# Fitting a helical minibinder to DnaA

How can a small protein cover oily side chains while satisfying the polar and charged groups among them? That is the problem posed by this site on the chromosomal replication initiator DnaA from Sphingopyxis, a largely helical surface that mixes all three kinds of chemistry.

Target sequence: MTASPLDPRQLARDADAPLAVVRFLFAAAEDDPTLVRLIRGGALDQETVKLRRAIILVSKLHAYASLPQIGRALNRDHSSIQRSLNEAIQMLVEDASFRALCRQIVQTCARFRSAA

The starting binder, 63 residues with two helices: MSEEERRREEEEREERKKLQQKMFRKLVKQGKKRFAKSSSPEERKKKLSKFKKALKELAKLPL

In silico complex, binder last:
Amino acid sequence: MTASPLDPRQLARDADAPLAVVRFLFAAAEDDPTLVRLIRGGALDQETVKLRRAIILVSKLHAYASLPQIGRALNRDHSSIQRSLNEAIQMLVEDASFRALCRQIVQTCARFRSAA
Amino acid sequence: MSEEERRREEEEREERKKLQQKMFRKLVKQGKKRFAKSSSPEERKKKLSKFKKALKELAKLPL
């Protein structure tokens, strides 16, 4: 399947999700549509789970998004998002690479927002 | 930039700070619950302190 490059605005409209959350998703995926699809899908490998947790945490802190809003962006129900947020909180303490990932996601989005 | 545009930007900036502080407090409360399962009060305090520090560093990043 060949997909056009995903536009964050198009995904946000299609999923009825806040654009800010979707922009964090694309930052985490480094604008790779295949990785966007994996993050929004059912993949359970450690790296994909780590990306979801980072997106959820930064979306709460910087987009002020509700659990259902984040869930629509990540194609997950809000209870799944809440469980992942609990794990992200622990991971932020324990994992230096996770702290770095969260910073990188926010910094990537900040660079692109200044162009508007 | 007009005075009204400057005033509007200041109001938006202040509102974002208030929202972020509210979210910060909610996340800290959730962290307290998460770390209550720690094996000792000392470990719980240490984890919460590290969490608050990391969260403050993320919150300071401009968006």

Nothing here is measured in an assay: all structures and effects on binding are model predictions. Each variant applies script-chosen replacements to the working design, the best binder so far.

## 1. Leu19Lys

Problem: What happens when Leu19Lys puts a charge in the binder's first helix?

Solution: Predicted binding stays about the same. Lysine rests against the target's Tyr64 as leucine does, probably because its hydrocarbon stem offers a similar surface. The working design keeps Leu19.

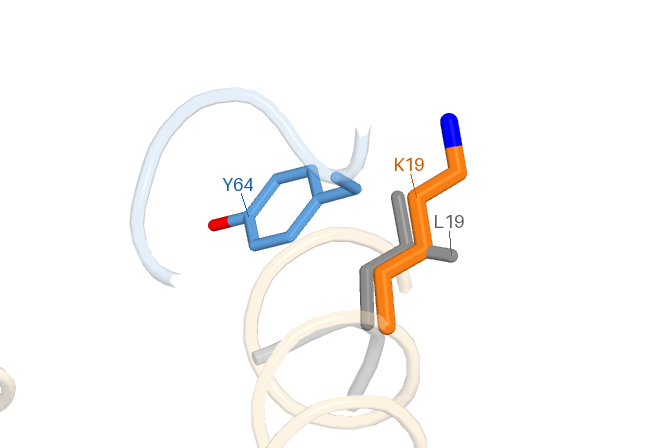
Leu19Lys beside Tyr64, with the old side chain in gray, the new one in orange and the target in blue. Throughout, dashed lines are the polar contacts of just the one model drawn; only those that persist from model to model count as bonds in the text.

## 2. Arg16Ile, Phe35Asp and Ala54Gly

Problem: How does the binder fare with Arg16Ile, Phe35Asp and Ala54Gly together?

Solution: This variant is expected to be a far weaker binder and is dropped. Phe35, in the first helix, covers the target's Ile89, Gln90 and Val93, whereas aspartate finds no lasting partner. Gly54, in the second helix, only grazes the target's Leu92, and binder Arg34 loses its salt bridge to target Glu87. Ile16 retains the backbone hydrogen bond to target Tyr64. Trading an aromatic ring for a charge at an oily patch is a likely cause, though its effect is not isolated.

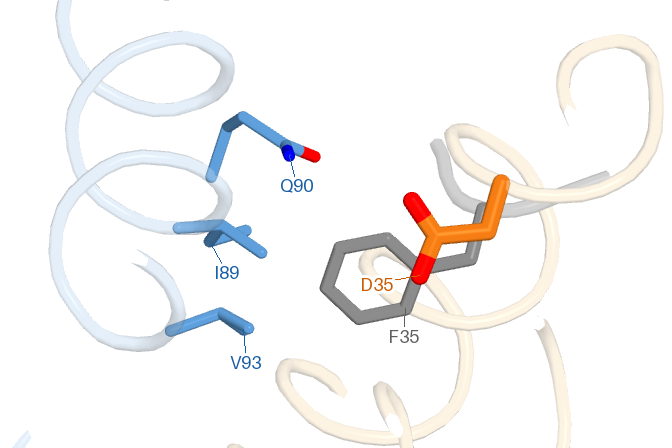
Phe35Asp with the target's Ile89, Gln90 and Val93.

## 3. Arg16Met, Leu58Ala and Ala59Ser

Problem: What follows from combining Arg16Met with Leu58Ala and Ala59Ser at the end of the second helix?

Solution: A much weaker binder is expected, so the working design stands. Ala58 keeps the backbone hydrogen bond to the target's His62 but lacks leucine's reach to Leu92, Cys102 and Arg103. Ser59 scarcely meets target Leu61, and Met16 touches target Tyr64 without the former hydrogen bond. Lost nonpolar contact plausibly contributes, but any of the replacements could share the blame.

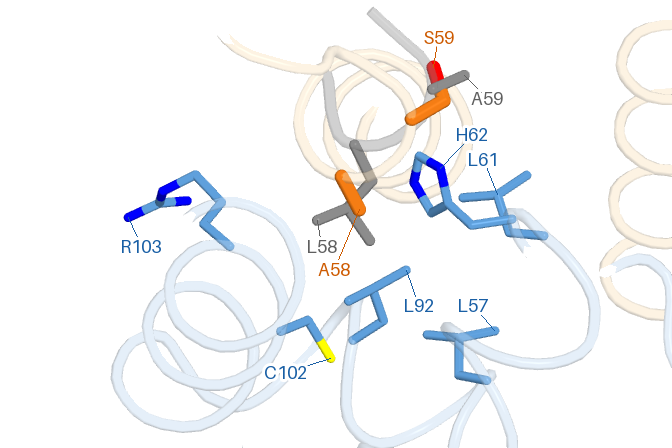
Leu58Ala and Ala59Ser with target residues including Leu61, His62, Leu92, Cys102 and Arg103.

## 4. Glu57Met

Problem: Does it matter if Glu57Met removes a charge from the second helix?

Solution: The variant is expected to bind about equally well and is not adopted. Neither side chain has a stable target contact, so the added nonpolar surface apparently goes unused.

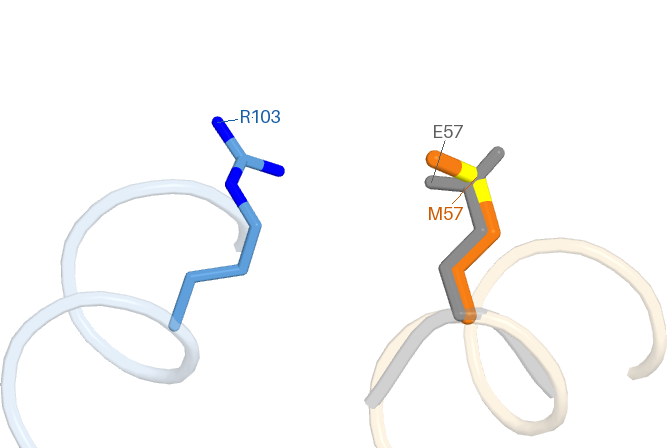
Glu57Met with the target's Arg103.

## 5. Gln20Asn, Lys47Phe and Ala59Arg

Problem: What is the joint effect of Gln20Asn, Lys47Phe and Ala59Arg?

Solution: Together they are expected to make a weaker binder, and none is kept. Gln20, in the first helix, hydrogen-bonds to the target's His62 and the backbone of its Leu61; the shorter asparagine bonds to Tyr64 instead. Binder Met23 also loses touch with target Lys60. Phe47 and Arg59 keep their predecessors' target partners, Val93 and Leu61. The rearrangement around position 20 may be responsible, although the bulkier replacements cannot be excluded.

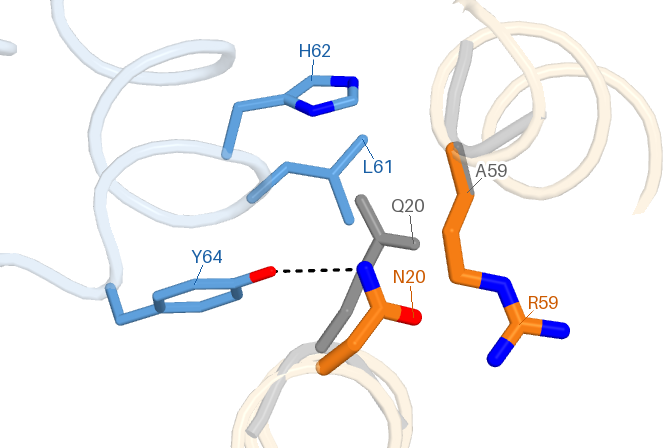
Gln20Asn and Ala59Arg with the target's Leu61, His62 and Tyr64.

## 6. Leu55Pro

Problem: How does the design respond to Leu55Pro in the second helix?

Solution: It is expected to become a far weaker binder, so Leu55 stays. Leucine lies against the target's Leu61, while the proline variant cannot be placed reliably on the target. Proline lacks the backbone hydrogen that helical bonding needs, so a distorted helix is a reasonable inference.

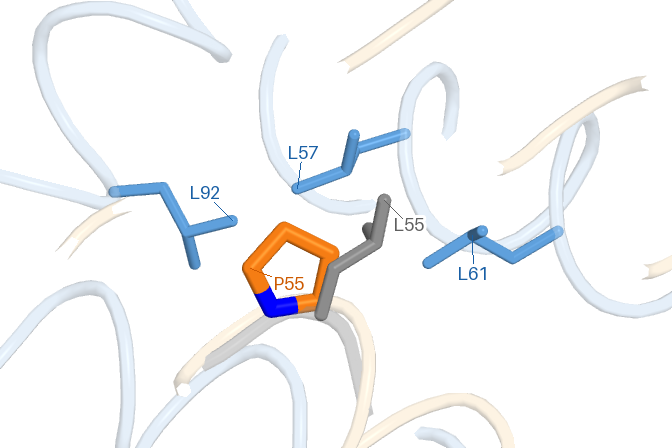
Leu55Pro with the target's Leu57, Leu61 and Leu92.

## 7. Leu61Ile

Problem: What does Leu61Ile do in the binder's terminal loop?

Solution: Expected binding is essentially unchanged, and leucine is retained. Isoleucine preserves contact with the target's Arg103 and Val106 and adds Gln107, while binder Leu55 shifts from target Leu61 to Leu92. Either isomer seems to cover this surface adequately.

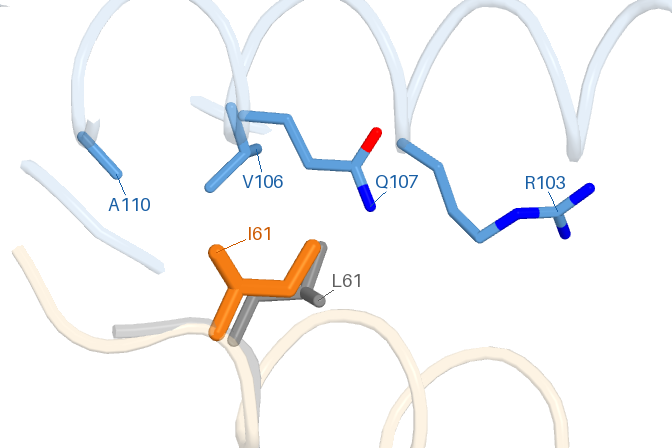
Leu61Ile with the target's Arg103, Val106, Gln107 and Ala110.

## 8. Met23Glu

Problem: What happens when Met23Glu exchanges a nonpolar side chain for an acid in the first helix?

Solution: The variant is expected to be a stronger binder and becomes the working design. Like methionine, glutamate lies along the target's Lys60 and Tyr64, but it also forms a salt bridge with Lys60. Pairing the charges while preserving those contacts probably explains the gain, even though binder Leu58 loses contact with target Leu92.

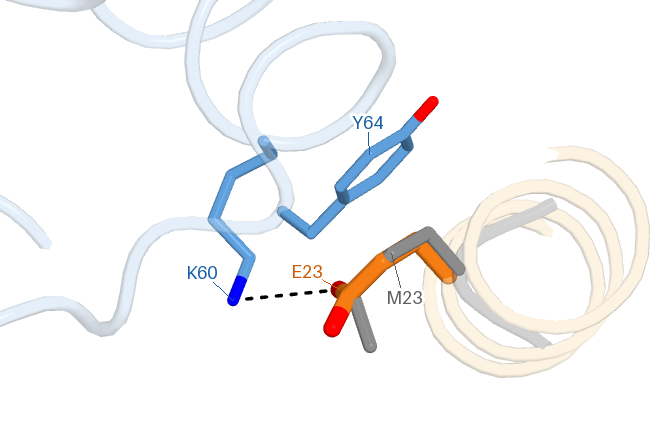
Met23Glu with the target's Lys60 and Tyr64.

## 9. Leu19Lys, Gln30Arg and Lys50Ala

Problem: Where do Leu19Lys, Gln30Arg and Lys50Ala leave the design?

Solution: Predicted strength is about level, and none is carried forward. Gln30, in the first helix, only skims the target, whereas arginine settles against its Leu85 and Ile89 and hydrogen-bonds to Asn86. Ala50 largely gives up lysine's contact with target Val93, and Lys19 still meets target Tyr64. Gain and loss may cancel, or both may be small.

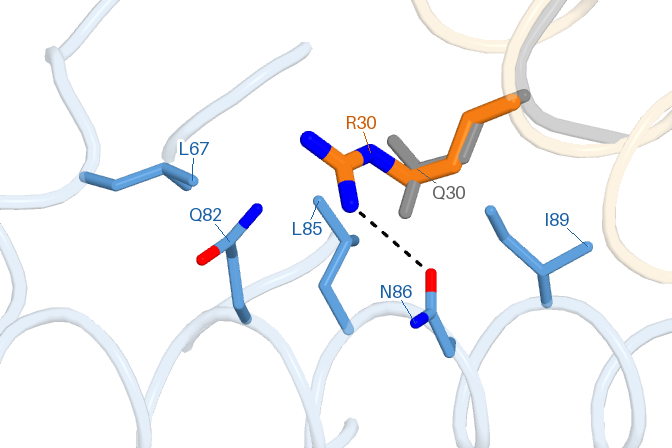
Gln30Arg with target residues including Leu85, Asn86 and Ile89.

## 10. Gln20Val

Problem: What comes of making position 20 nonpolar with Gln20Val?

Solution: A binder of similar strength is expected, so the working design is unchanged. Valine gives up the hydrogen bond to the backbone of target Leu61 but nestles against that residue, His62 and Tyr64. Nonpolar contact appears to compensate for the missing bond.

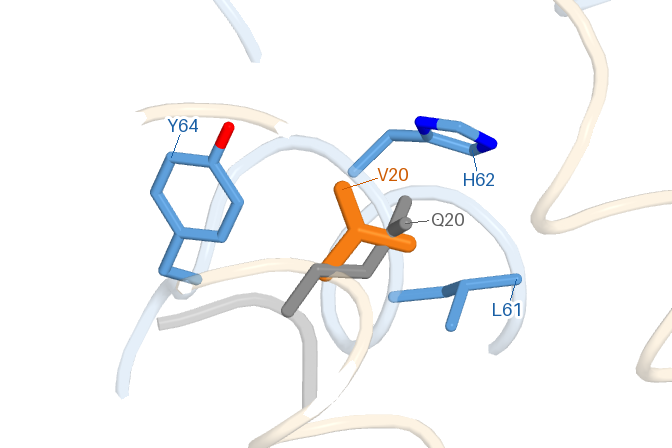
Gln20Val with the target's Leu61, His62 and Tyr64.

## 11. Glu5Gly

Problem: Does Glu5Gly, near the start of the first helix, alter the prediction?

Solution: Expected binding hardly moves, and Glu5 remains. Neither residue engages the target consistently. Glycine can loosen a helix, but any loosening here is presumably too remote to matter.

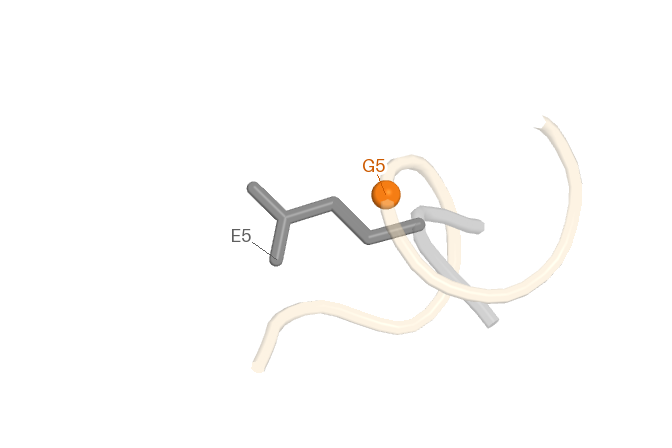
Glu5Gly, with no target residue near enough to draw.

## 12. Arg16His, Gln20Val and Gln21Ala

Problem: How do Arg16His, Gln20Val and Gln21Ala act together in the first helix?

Solution: The result is expected to be a stronger binder, and all three enter the working design. Arg16 by now only brushes the target's Tyr64, whereas histidine sits against both His62 and Tyr64 and hydrogen-bonds to each. Val20 meets target Leu61 and His62, and position 21 has no stable contact before or after. Since Gln20Val alone changes little, the compact polar ring of His16 is a plausible source of the gain, but it may depend on the accompanying replacements.

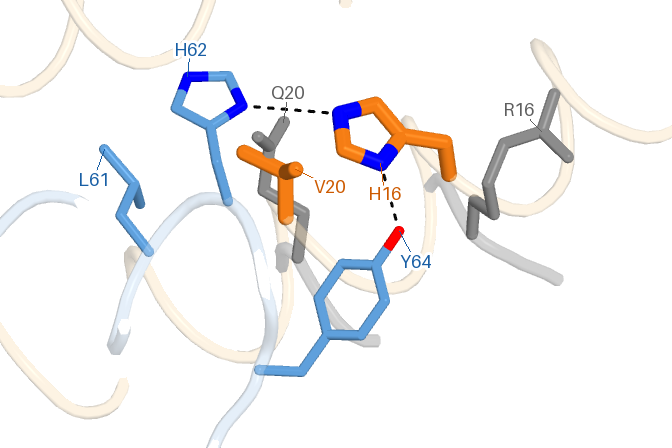
Gln20Val and Arg16His with the target's Leu61, His62 and Tyr64.

## 13. Val20Tyr

Problem: What if Val20Tyr brings an aromatic ring to this region?

Solution: A weaker binder is expected, and valine stays. Tyrosine touches the target's Leu61 and Tyr64 rather than Leu61 and His62. Meanwhile, binder His16 loses its contact with target His62 and its hydrogen bond to Tyr64. The large ring probably displaces His16, one helical turn away, so a replacement's cost can appear at a neighbor.

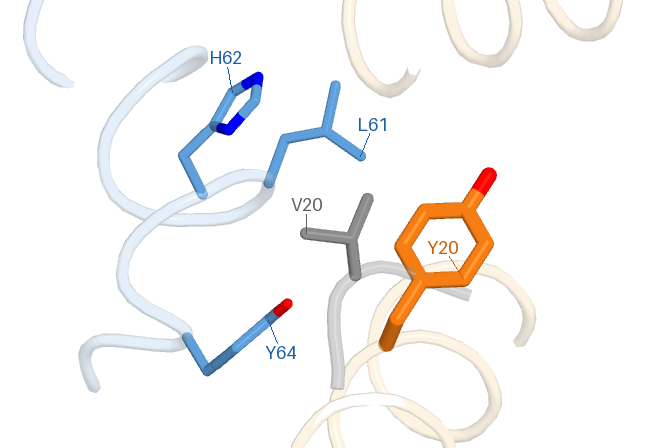
Val20Tyr with the target's Leu61, His62 and Tyr64.

## 14. Leu19Ser, Lys50Arg and Leu58Phe

Problem: How does a variant carrying Leu19Ser, Lys50Arg and Leu58Phe compare?

Solution: It is expected to be a weaker binder and is set aside. Ser19 still touches the target's Tyr64, and Arg50 its Val93. Phe58 retains leucine's contacts and adds target Leu92 and Arg99. The contacts do not explain the decline, but they show that reaching more residues need not help.

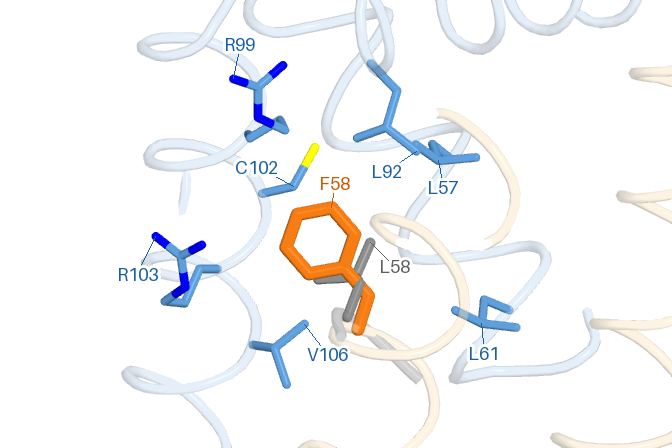
Leu58Phe with target residues including Leu92, Arg99, Cys102 and Arg103.

## 15. Gly31Ala

Problem: What does the methyl group added by Gly31Ala do in the first helix?

Solution: The variant is expected to be neither a stronger nor a weaker binder, and Gly31 is kept. Both residues make only glancing contact with the target's Ile89. Alanine generally favors helices, but no benefit is evident here.

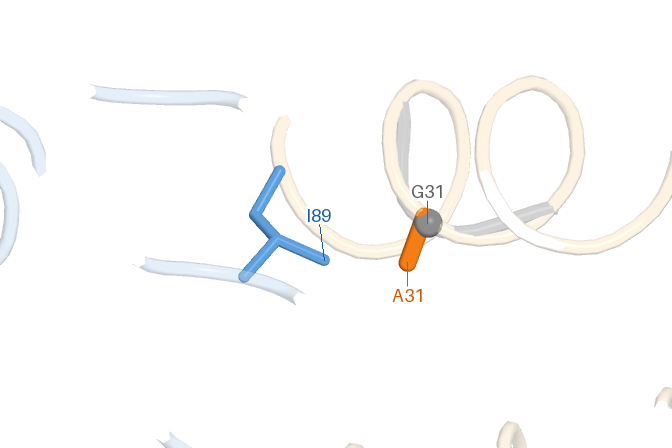
Gly31Ala with the target's Ile89.

## 16. Leu19Gln, Glu23Asp and Phe51Arg

Problem: What results from Leu19Gln, Glu23Asp and Phe51Arg?

Solution: The combination is expected to be a far weaker binder and is discarded. Aspartate, a carbon shorter than glutamate, loses the salt bridge to target Lys60 and has no firm contact left. In the second helix, Arg51 brings charge to the target's oily Ile89 and Val93 and misses Leu92, which phenylalanine covers. Gln19 hardly reaches target Tyr64, and binder His16 loses its hydrogen bonds to the target. Short reach and misplaced charge may both contribute.

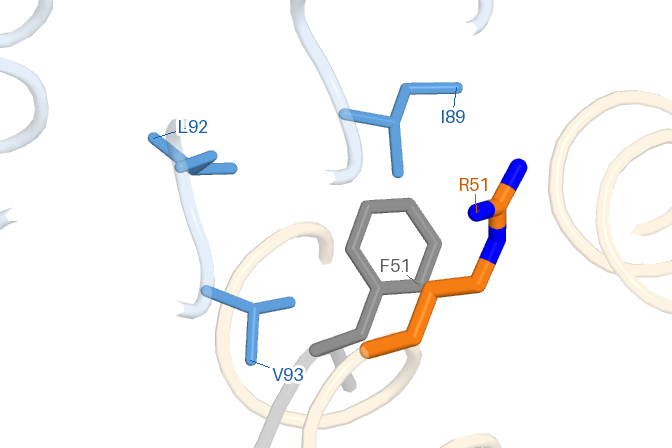
Phe51Arg with the target's Ile89, Leu92 and Val93.

## 17. Gln30Arg, Arg34His and Ala54His

Problem: What do Gln30Arg, Arg34His and Ala54His do in combination?

Solution: Comparable binding is expected, and the working design stands. Arg30 again reaches the target's Leu85, Asn86 and Ile89. His34 lacks arginine's salt bridge to target Glu87 but hydrogen-bonds to Gln90, while His54 meets target Leu92 and Arg99 as alanine does. This polar patch seems to accept alternative arrangements.

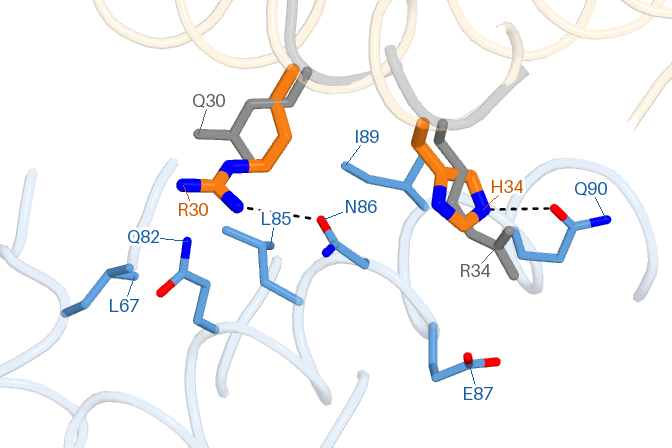
Arg34His and Gln30Arg with target residues including Leu85, Asn86, Glu87, Ile89 and Gln90.

## The resulting design

The best design is variant 12, which carries Met23Glu along with Arg16His, Gln20Val and Gln21Ala. It is expected to be a stronger binder than the starting design, and its interface is predicted with confidence.

Final sequence: MSEEERRREEEEREEHKKLVAKEFRKLVKQGKKRFAKSSSPEERKKKLSKFKKALKELAKLPL

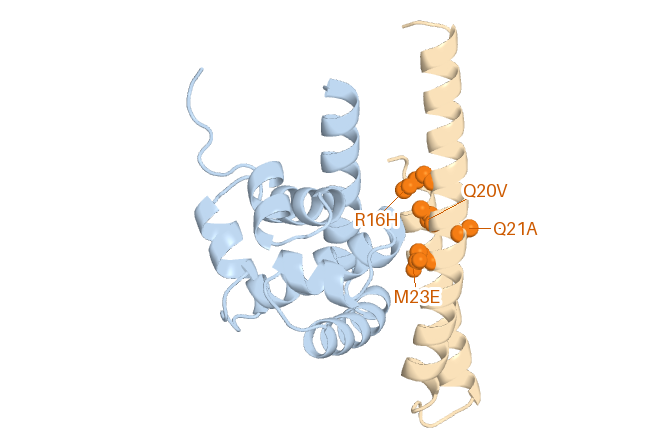
The whole final complex, with the target pale blue, the binder pale orange and side chains that differ from the start as orange spheres.

## What this target wants from a binder

Around the target's Lys60, Leu61, His62 and Tyr64, the predictions favor side chains matched in both chemistry and size. The clearest case is glutamate at binder position 23, an acid long enough to pair with Lys60. A hydrogen-bonding histidine at 16 and a compact valine at 20 are favored as part of a set with Ala21.

Elsewhere, the modelled interface rests largely on nonpolar side chains. Binder Phe35 and Phe51 cover the target's Ile89 and Val93, binder Leu27 meets its Leu57, Leu61 and Leu85, and the binder's leucines at 55, 58, 61 and 63 extend the contact into the tail. Binder Arg34 pairs with target Glu87, though that pairing appears replaceable.

The predictions argue directly against proline at binder position 55 and tyrosine at 20. Less certainly, because these replacements come in groups, they discourage charge at 35 or 51, a shorter acid at 23, and either shrinking or enlarging Leu58. Overall, they favor keeping the oily patches covered while adding polar partners that can reach the target without crowding their neighbors.